Mutational analysis of a nanobody designed against a flavin reductase

The target was a flavin reductase from Eubacteriales.

Target sequence: MERTATQCITYGLYMLSTVWEKKANGCIIDTCMQISHEPVQIAIAVSNQSYTCELLKKSGIFAVSILDETCTFETIKHFGYQSGRDVDKMKTLELPVNEQGIPYLGWQSVAMLGATVTEKISCGSHTLFIGTVIKSKILSEKAPLTYAEYQRRVKMYT

Starting nanobody, numbered sequentially rather than by an antibody scheme: QVQLQESGGGLVQAGGSLRLSCAASEHTISTYAMGWFRQAPGKEREFVAAIDWNGGTTYYADSVKGRFTISRDNAKRTQYLQMSSLKPEDTAVYYCAAFSPGSRGVFADNIAYWGQGTQVTVSS

Here is the predicted structure of the unmutated complex.
């Protein structure tokens, strides 16, 4: 096997966003899963080095936009290939804002989940955030985009 | 605990070529995706290129696609950025980066280690 065993784990692809004192950021993550049905809770793993992690630790709220199969390279490059420390990613887009005041991706997405953090756990290079979903919105009936499909597309275009 | 050291920067005429190298202090780097960012005076740091841990997938900013090539040699714990057809707009400090292995994504918010930077200056 040319890859480590952990690389066999199946992931989606998401735009994670938060806001703190009028500073907003969004980034691409693949580490999101539902961990409870009642209450509805999700877990996300966020790099300790990221600007999003810094803001999220302060804000205690986040939104996850579940990317759909039509999500473009331009969108993924915008949120994923830039750091919010270097670029205000939200400034050039007119993103919708949920009831928690968090910008989310209202297009190219299956759904938006808005959550309040109930636990955060240090996990070496990352922090695991557990959030109770308090807002949710279905945005389209398209299939979600997986990390594996994104990587396949990158290979086809290079 | 991982240290990244860039080399190969310098002054070059427009249209010229340079190869940047980034050496890592630990061979565990072979499990990391690696990349390059750059920062020009008065501008934000921007993504340039990235390569996955085994060299199978490469990623490029639109501004450098077709002119720059990223590669890696895991036996030497080194990644390379071959820059060709250089333009004055490519003038910047170039930073080597390692992406956290906890996620397979080569995304900017996933960077675990940065190098110190090497200056590239392209004169007209």

All structures and effects on binding were computed, not measured.

The first variant carried N54V in CDR2, where the asparagine had only grazed target E2. With this mutation in place, the binder was predicted to bind about as well as the starting design, which remained the reference. The valine rested against target Q7, apparently exchanging one minor contact for another.

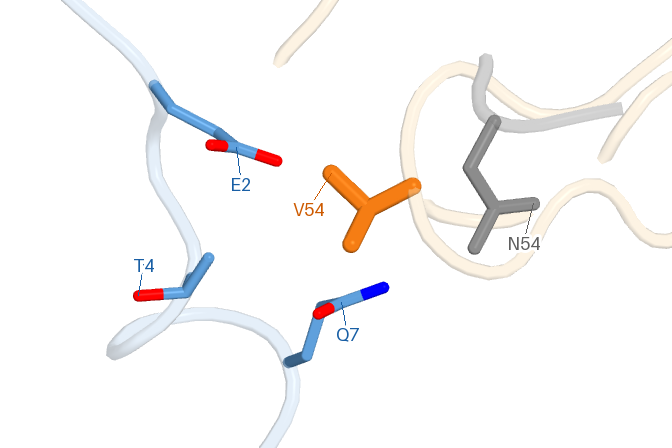
N54V near target E2, T4 and Q7, with the old side chain in gray, the new one in orange and target residues in blue. The close-ups each come from a single predicted structure, whose polar contacts are dashed; a bond that most other predictions lack is treated as absent in the text.

Y32S replaced a CDR1 tyrosine that had no persistent contact with the target. Given the serine, the binder was expected to bind better, and this variant became the reference. S32 made no lasting contact either. Elsewhere, binder R45 gained a salt bridge to target D86, and binder K65 met target Y157. Binder R104 gained a hydrogen bond to target Y11 while losing its contacts with target Q7 and its backbone hydrogen bond to target Y147. Removing the ring may have let the binder settle differently.

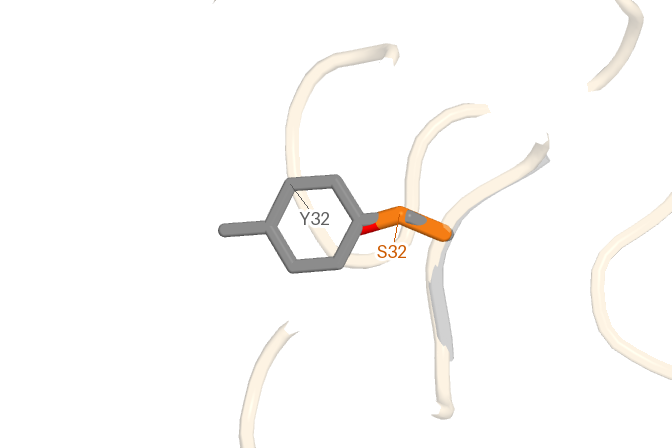
Y32S, with no target residue close enough to be drawn.

F107P altered a CDR3 phenylalanine nestled among target L13, I28, G80, Y81 and Y150. Predicted affinity fell far below that of the reference, and the binder could not be placed reliably. Proline probably left this largely hydrophobic pocket unfilled and may also have distorted the loop.

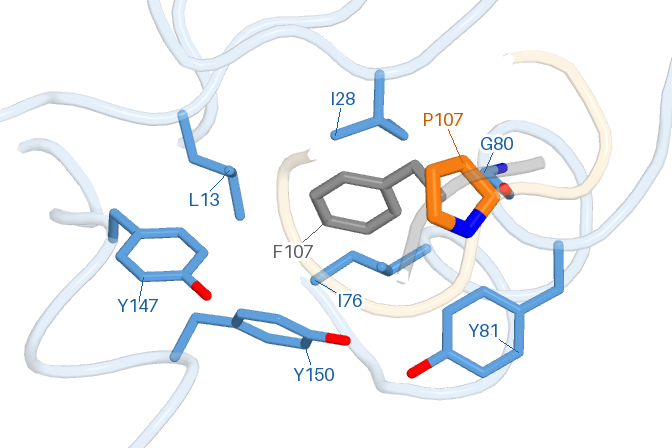
F107P laid onto the reference pose, among target L13, I28, G80, Y81 and Y150.

I111N changed a CDR3 isoleucine that only brushed target Q49. With asparagine there, the binder was predicted to bind far worse. No dependable pose emerged, and so slight a contact did not explain the loss. The isoleucine may instead have supported CDR3 through nonpolar packing within the binder.

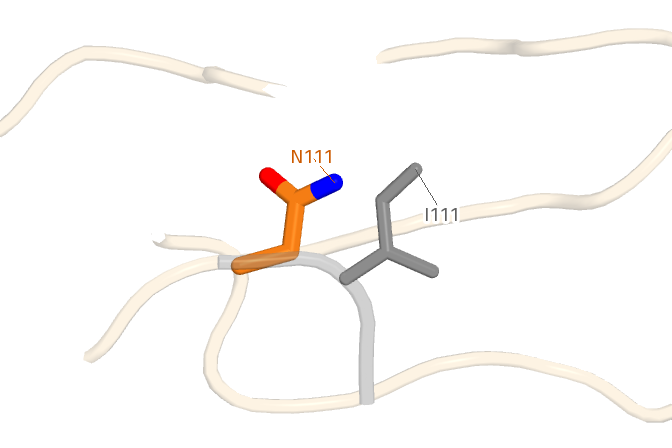
I111N, with no target residue within drawing range.

A108S added a hydroxyl to a CDR3 alanine that lay against target Y81 and Q82 and shared a backbone-to-backbone hydrogen bond with target G80. Given this mutation, the binder was expected to bind worse. Its placement was uncertain, but a larger, more polar side chain may have fitted poorly where the backbones met.

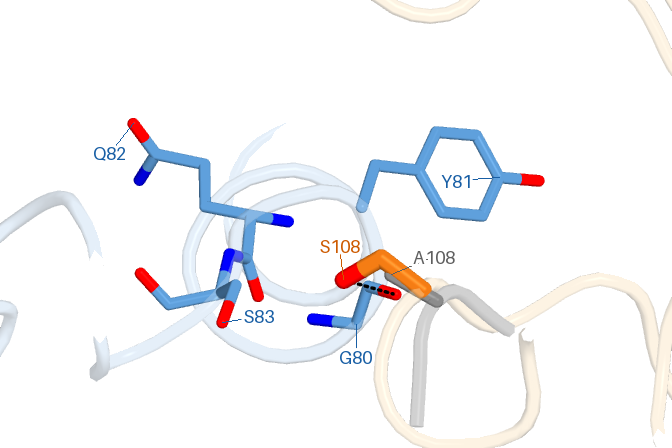
A108S beside target G80, Y81, Q82 and S83.

T31R put a long, positively charged side chain in place of a CDR1 threonine with no stable target contact. Predicted affinity improved, and the reference became Y32S+T31R. The arginine did not engage the target consistently, but hydrogen bonds appeared from binder N54, Y59 and N110 to target Q7, Q151 and S47, respectively, while binder W53 lost contact with target E2. The benefit therefore seemed indirect.

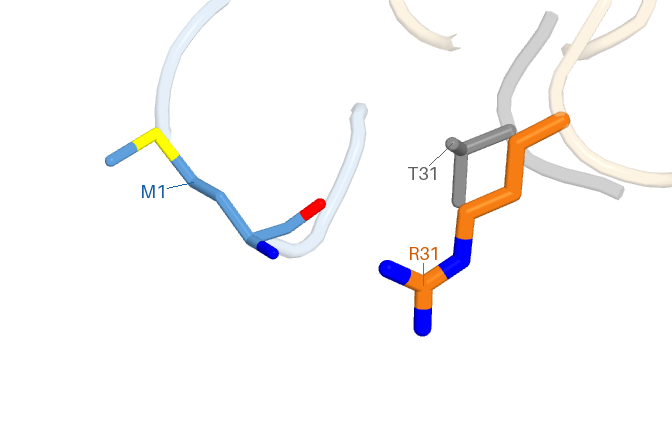
T31R near target M1.

F107I placed a branched aliphatic residue where the ring had contacted target L13, I28, G80, Y81 and Y150. With isoleucine in place, modelled binding was much weaker, and no convincing complex was obtained. Hydrophobicity alone appeared insufficient, perhaps because the pocket and its tyrosines suited a larger, flat aromatic group.

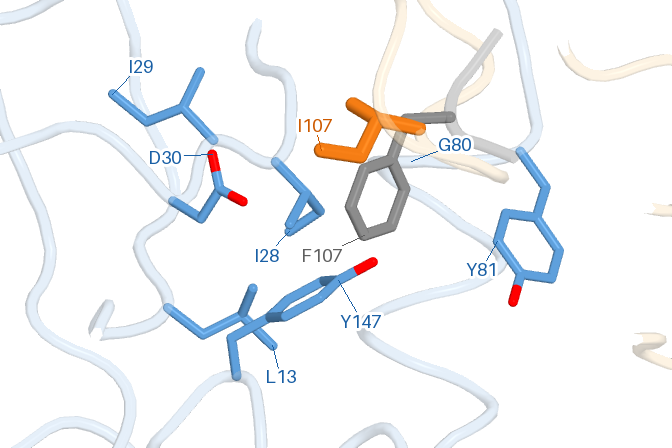
F107I among target L13, I28, G80, Y81 and Y147.

G105Y introduced a ring at a CDR3 glycine whose backbone was hydrogen-bonded to target Y147. Given the tyrosine, the binder was expected to bind far worse. Its position on the target was unresolved. The ring may have lacked room, or the loop may have needed backbone angles that favor glycine.

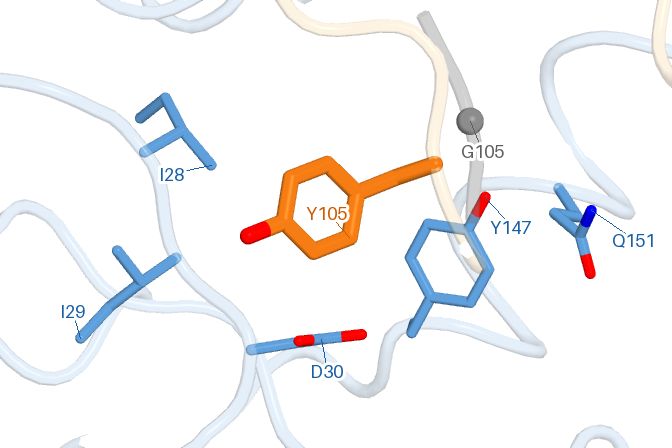
G105Y near target I28, I29, D30, Y147 and Q151.

G105A added a methyl group to the same glycine, the backbone partner of target Y147. Computed affinity declined steeply from the reference. The alanine only skimmed target D30 and Y147, without the hydrogen bond. Bonds from binder N54 to target Q7 and binder N110 to target S47 also disappeared. New packing of binder W53 and T57 against target Q7 and K155, respectively, did not compensate, nor did a salt bridge from binder D109 to target K89. The cost of both small and large replacements suggested that this position tolerated no side chain.

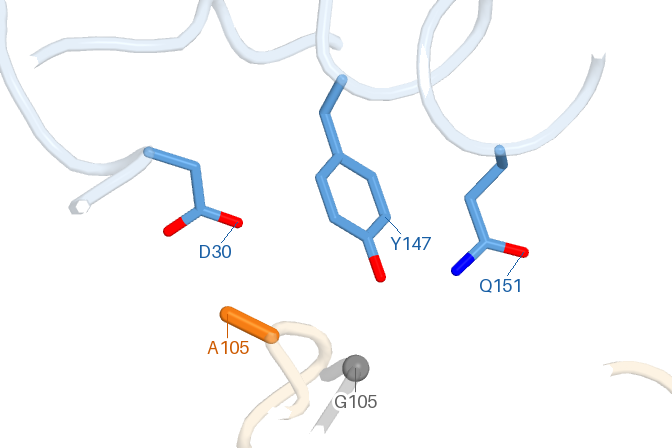
G105A near target D30, Y147 and Q151.

Y59T shortened a CDR2 tyrosine that leaned on target Y81 and V154 and formed a hydrogen bond with target Q151. With threonine in place, the binder was predicted to bind much more weakly, and no reliable arrangement was found. A short, polar residue probably could neither cover this nonpolar patch well nor reach the glutamine.

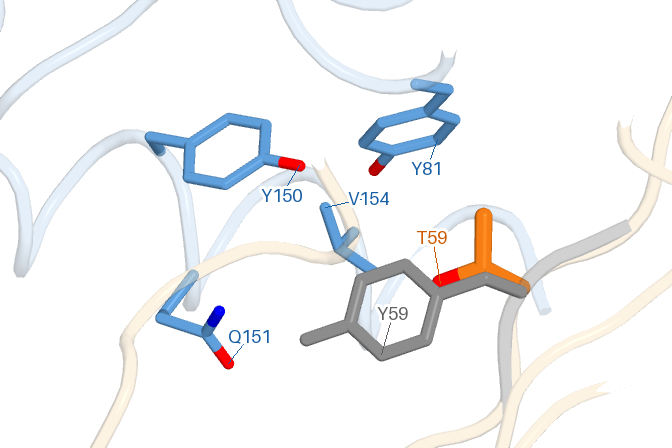
Y59T laid onto the reference pose, beside target Y81, Y150, Q151 and V154.

F99Y added a hydroxyl to a CDR3 phenylalanine that made no sustained contact with the target. Given this mutation, the binder was expected to bind better, and the reference became Y32S+T31R+F99Y. The tyrosine also lacked a steady target partner, so the contacts left the gain unexplained. An effect on the base of CDR3 was one possibility.

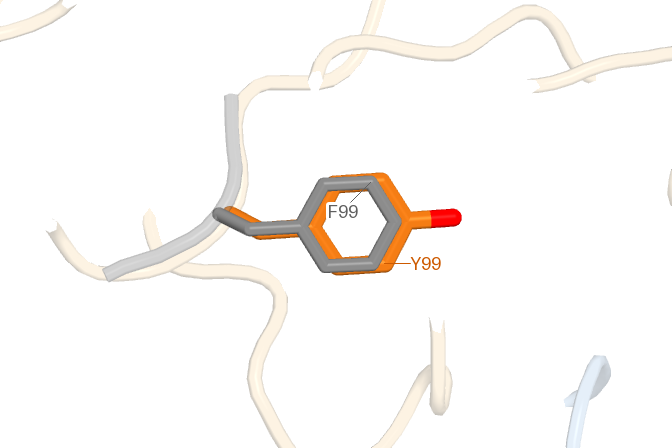
F99Y, with no target residue near enough to be shown.

Y59V put a small nonpolar residue in place of the tyrosine contacting target Y81, V154 and Q151. Predicted affinity declined from the reference. Valine still touched target Y81 and V154 but lost the hydrogen bond to Q151. Binder N54 lost its bond to target Q7, binder F107 lost contact with target L13, and binder D62 came near the similarly negative target E74. The retained packing may explain why valine cost less than the similarly shaped threonine, although the two were compared with different references.

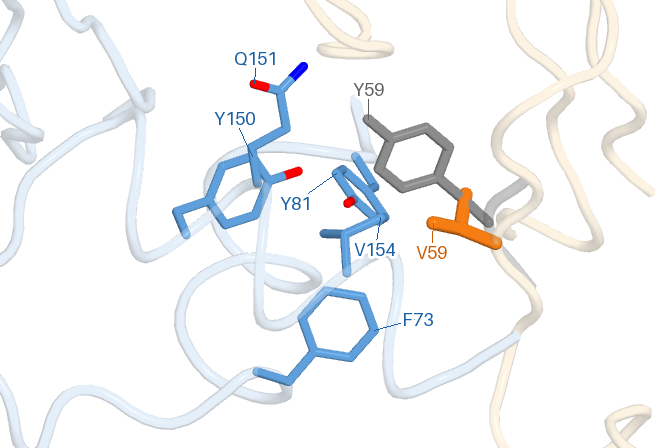
Y59V beside target F73, Y81, Y150, Q151 and V154.

I111A trimmed the isoleucine that lightly touched target Q49. With alanine in place, the binder was predicted to bind worse. The faint contact persisted, while binder F107 lost its packing against target L13 and binder W53 regained contact with target E2. These shifts were consistent with the isoleucine helping to position CDR3.

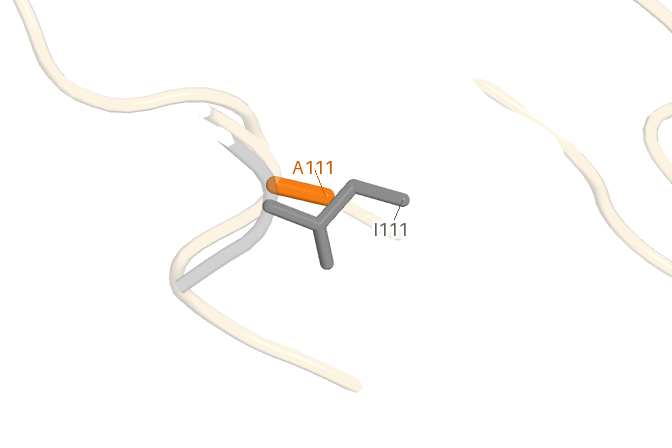
I111A, with no target residue close enough to appear.

F107I was then made in the reference containing F99Y, where the ring contacted target L13, I28, G80, Y81, Y147 and Y150. Given isoleucine, the binder was again expected to bind far worse and could not be positioned with confidence. The apparent need for the ring thus held in both backgrounds.

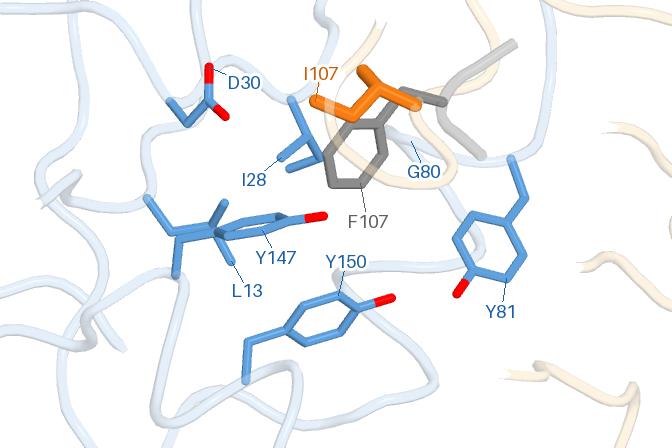
F107I among target L13, I28, G80, Y81, Y147 and Y150.

I111S substituted a small polar residue for the isoleucine bordering target Q49. Computed affinity dropped far below that of the reference, and the binding mode was uncertain. Serine and asparagine had both cost more than alanine, which suggested that nonpolar character mattered here in addition to bulk, probably for the binder's own structure.

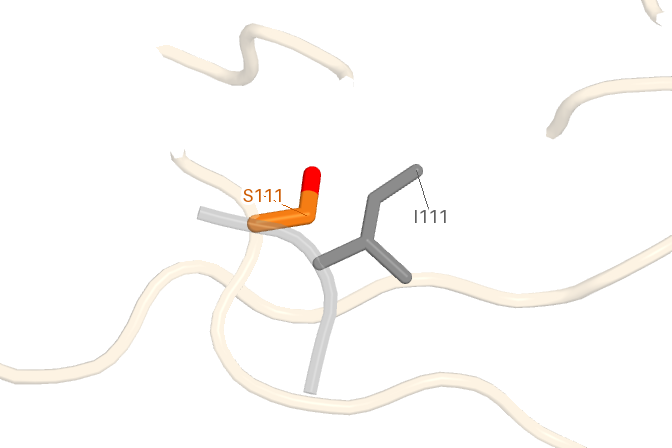
I111S, with no target residue close enough to be included.

The best design was Y32S+T31R+F99Y, which had a confidently modelled interface and was predicted to bind far better than the starting nanobody.

Final sequence: QVQLQESGGGLVQAGGSLRLSCAASEHTISRSAMGWFRQAPGKEREFVAAIDWNGGTTYYADSVKGRFTISRDNAKRTQYLQMSSLKPEDTAVYYCAAYSPGSRGVFADNIAYWGQGTQVTVSS

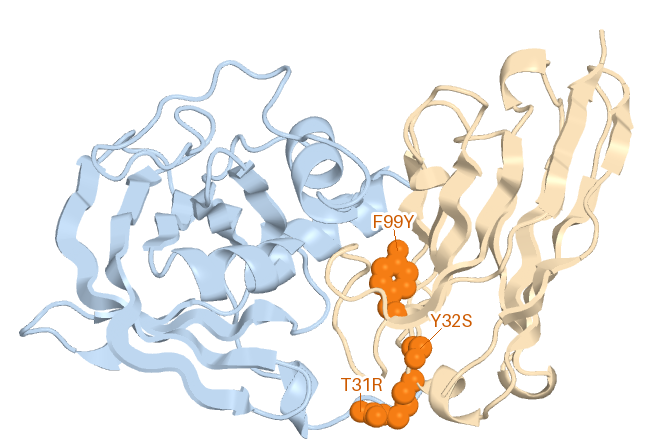
The final complex, with the target in pale blue, the binder in pale orange and the side chains of binder R31, S32 and Y99 as orange spheres.

Overall, the predictions favored an interface built around CDR3. At its center was an aromatic ring at binder position 107, in the pocket formed by target L13, I28, G80, Y81, Y147 and Y150. On either side, glycine at 105 and alanine at 108 allowed backbone hydrogen bonds to target Y147 and G80. Tyrosine was preferred at binder position 59, where it combined packing against target Y81 and V154 with a hydrogen bond to Q151. Binder R104, R45 and D62 supplied charges complementary to target D30, D86 and K77, respectively, although these were never varied.

Away from the main contacts, the predictions favored a bulky nonpolar residue at binder position 111, along with R31, S32 and Y99, all of which seemed to act indirectly. They argued against removing the rings at 59 or 107, adding a side chain at 105, placing serine at 108, and making 111 small or, especially, polar.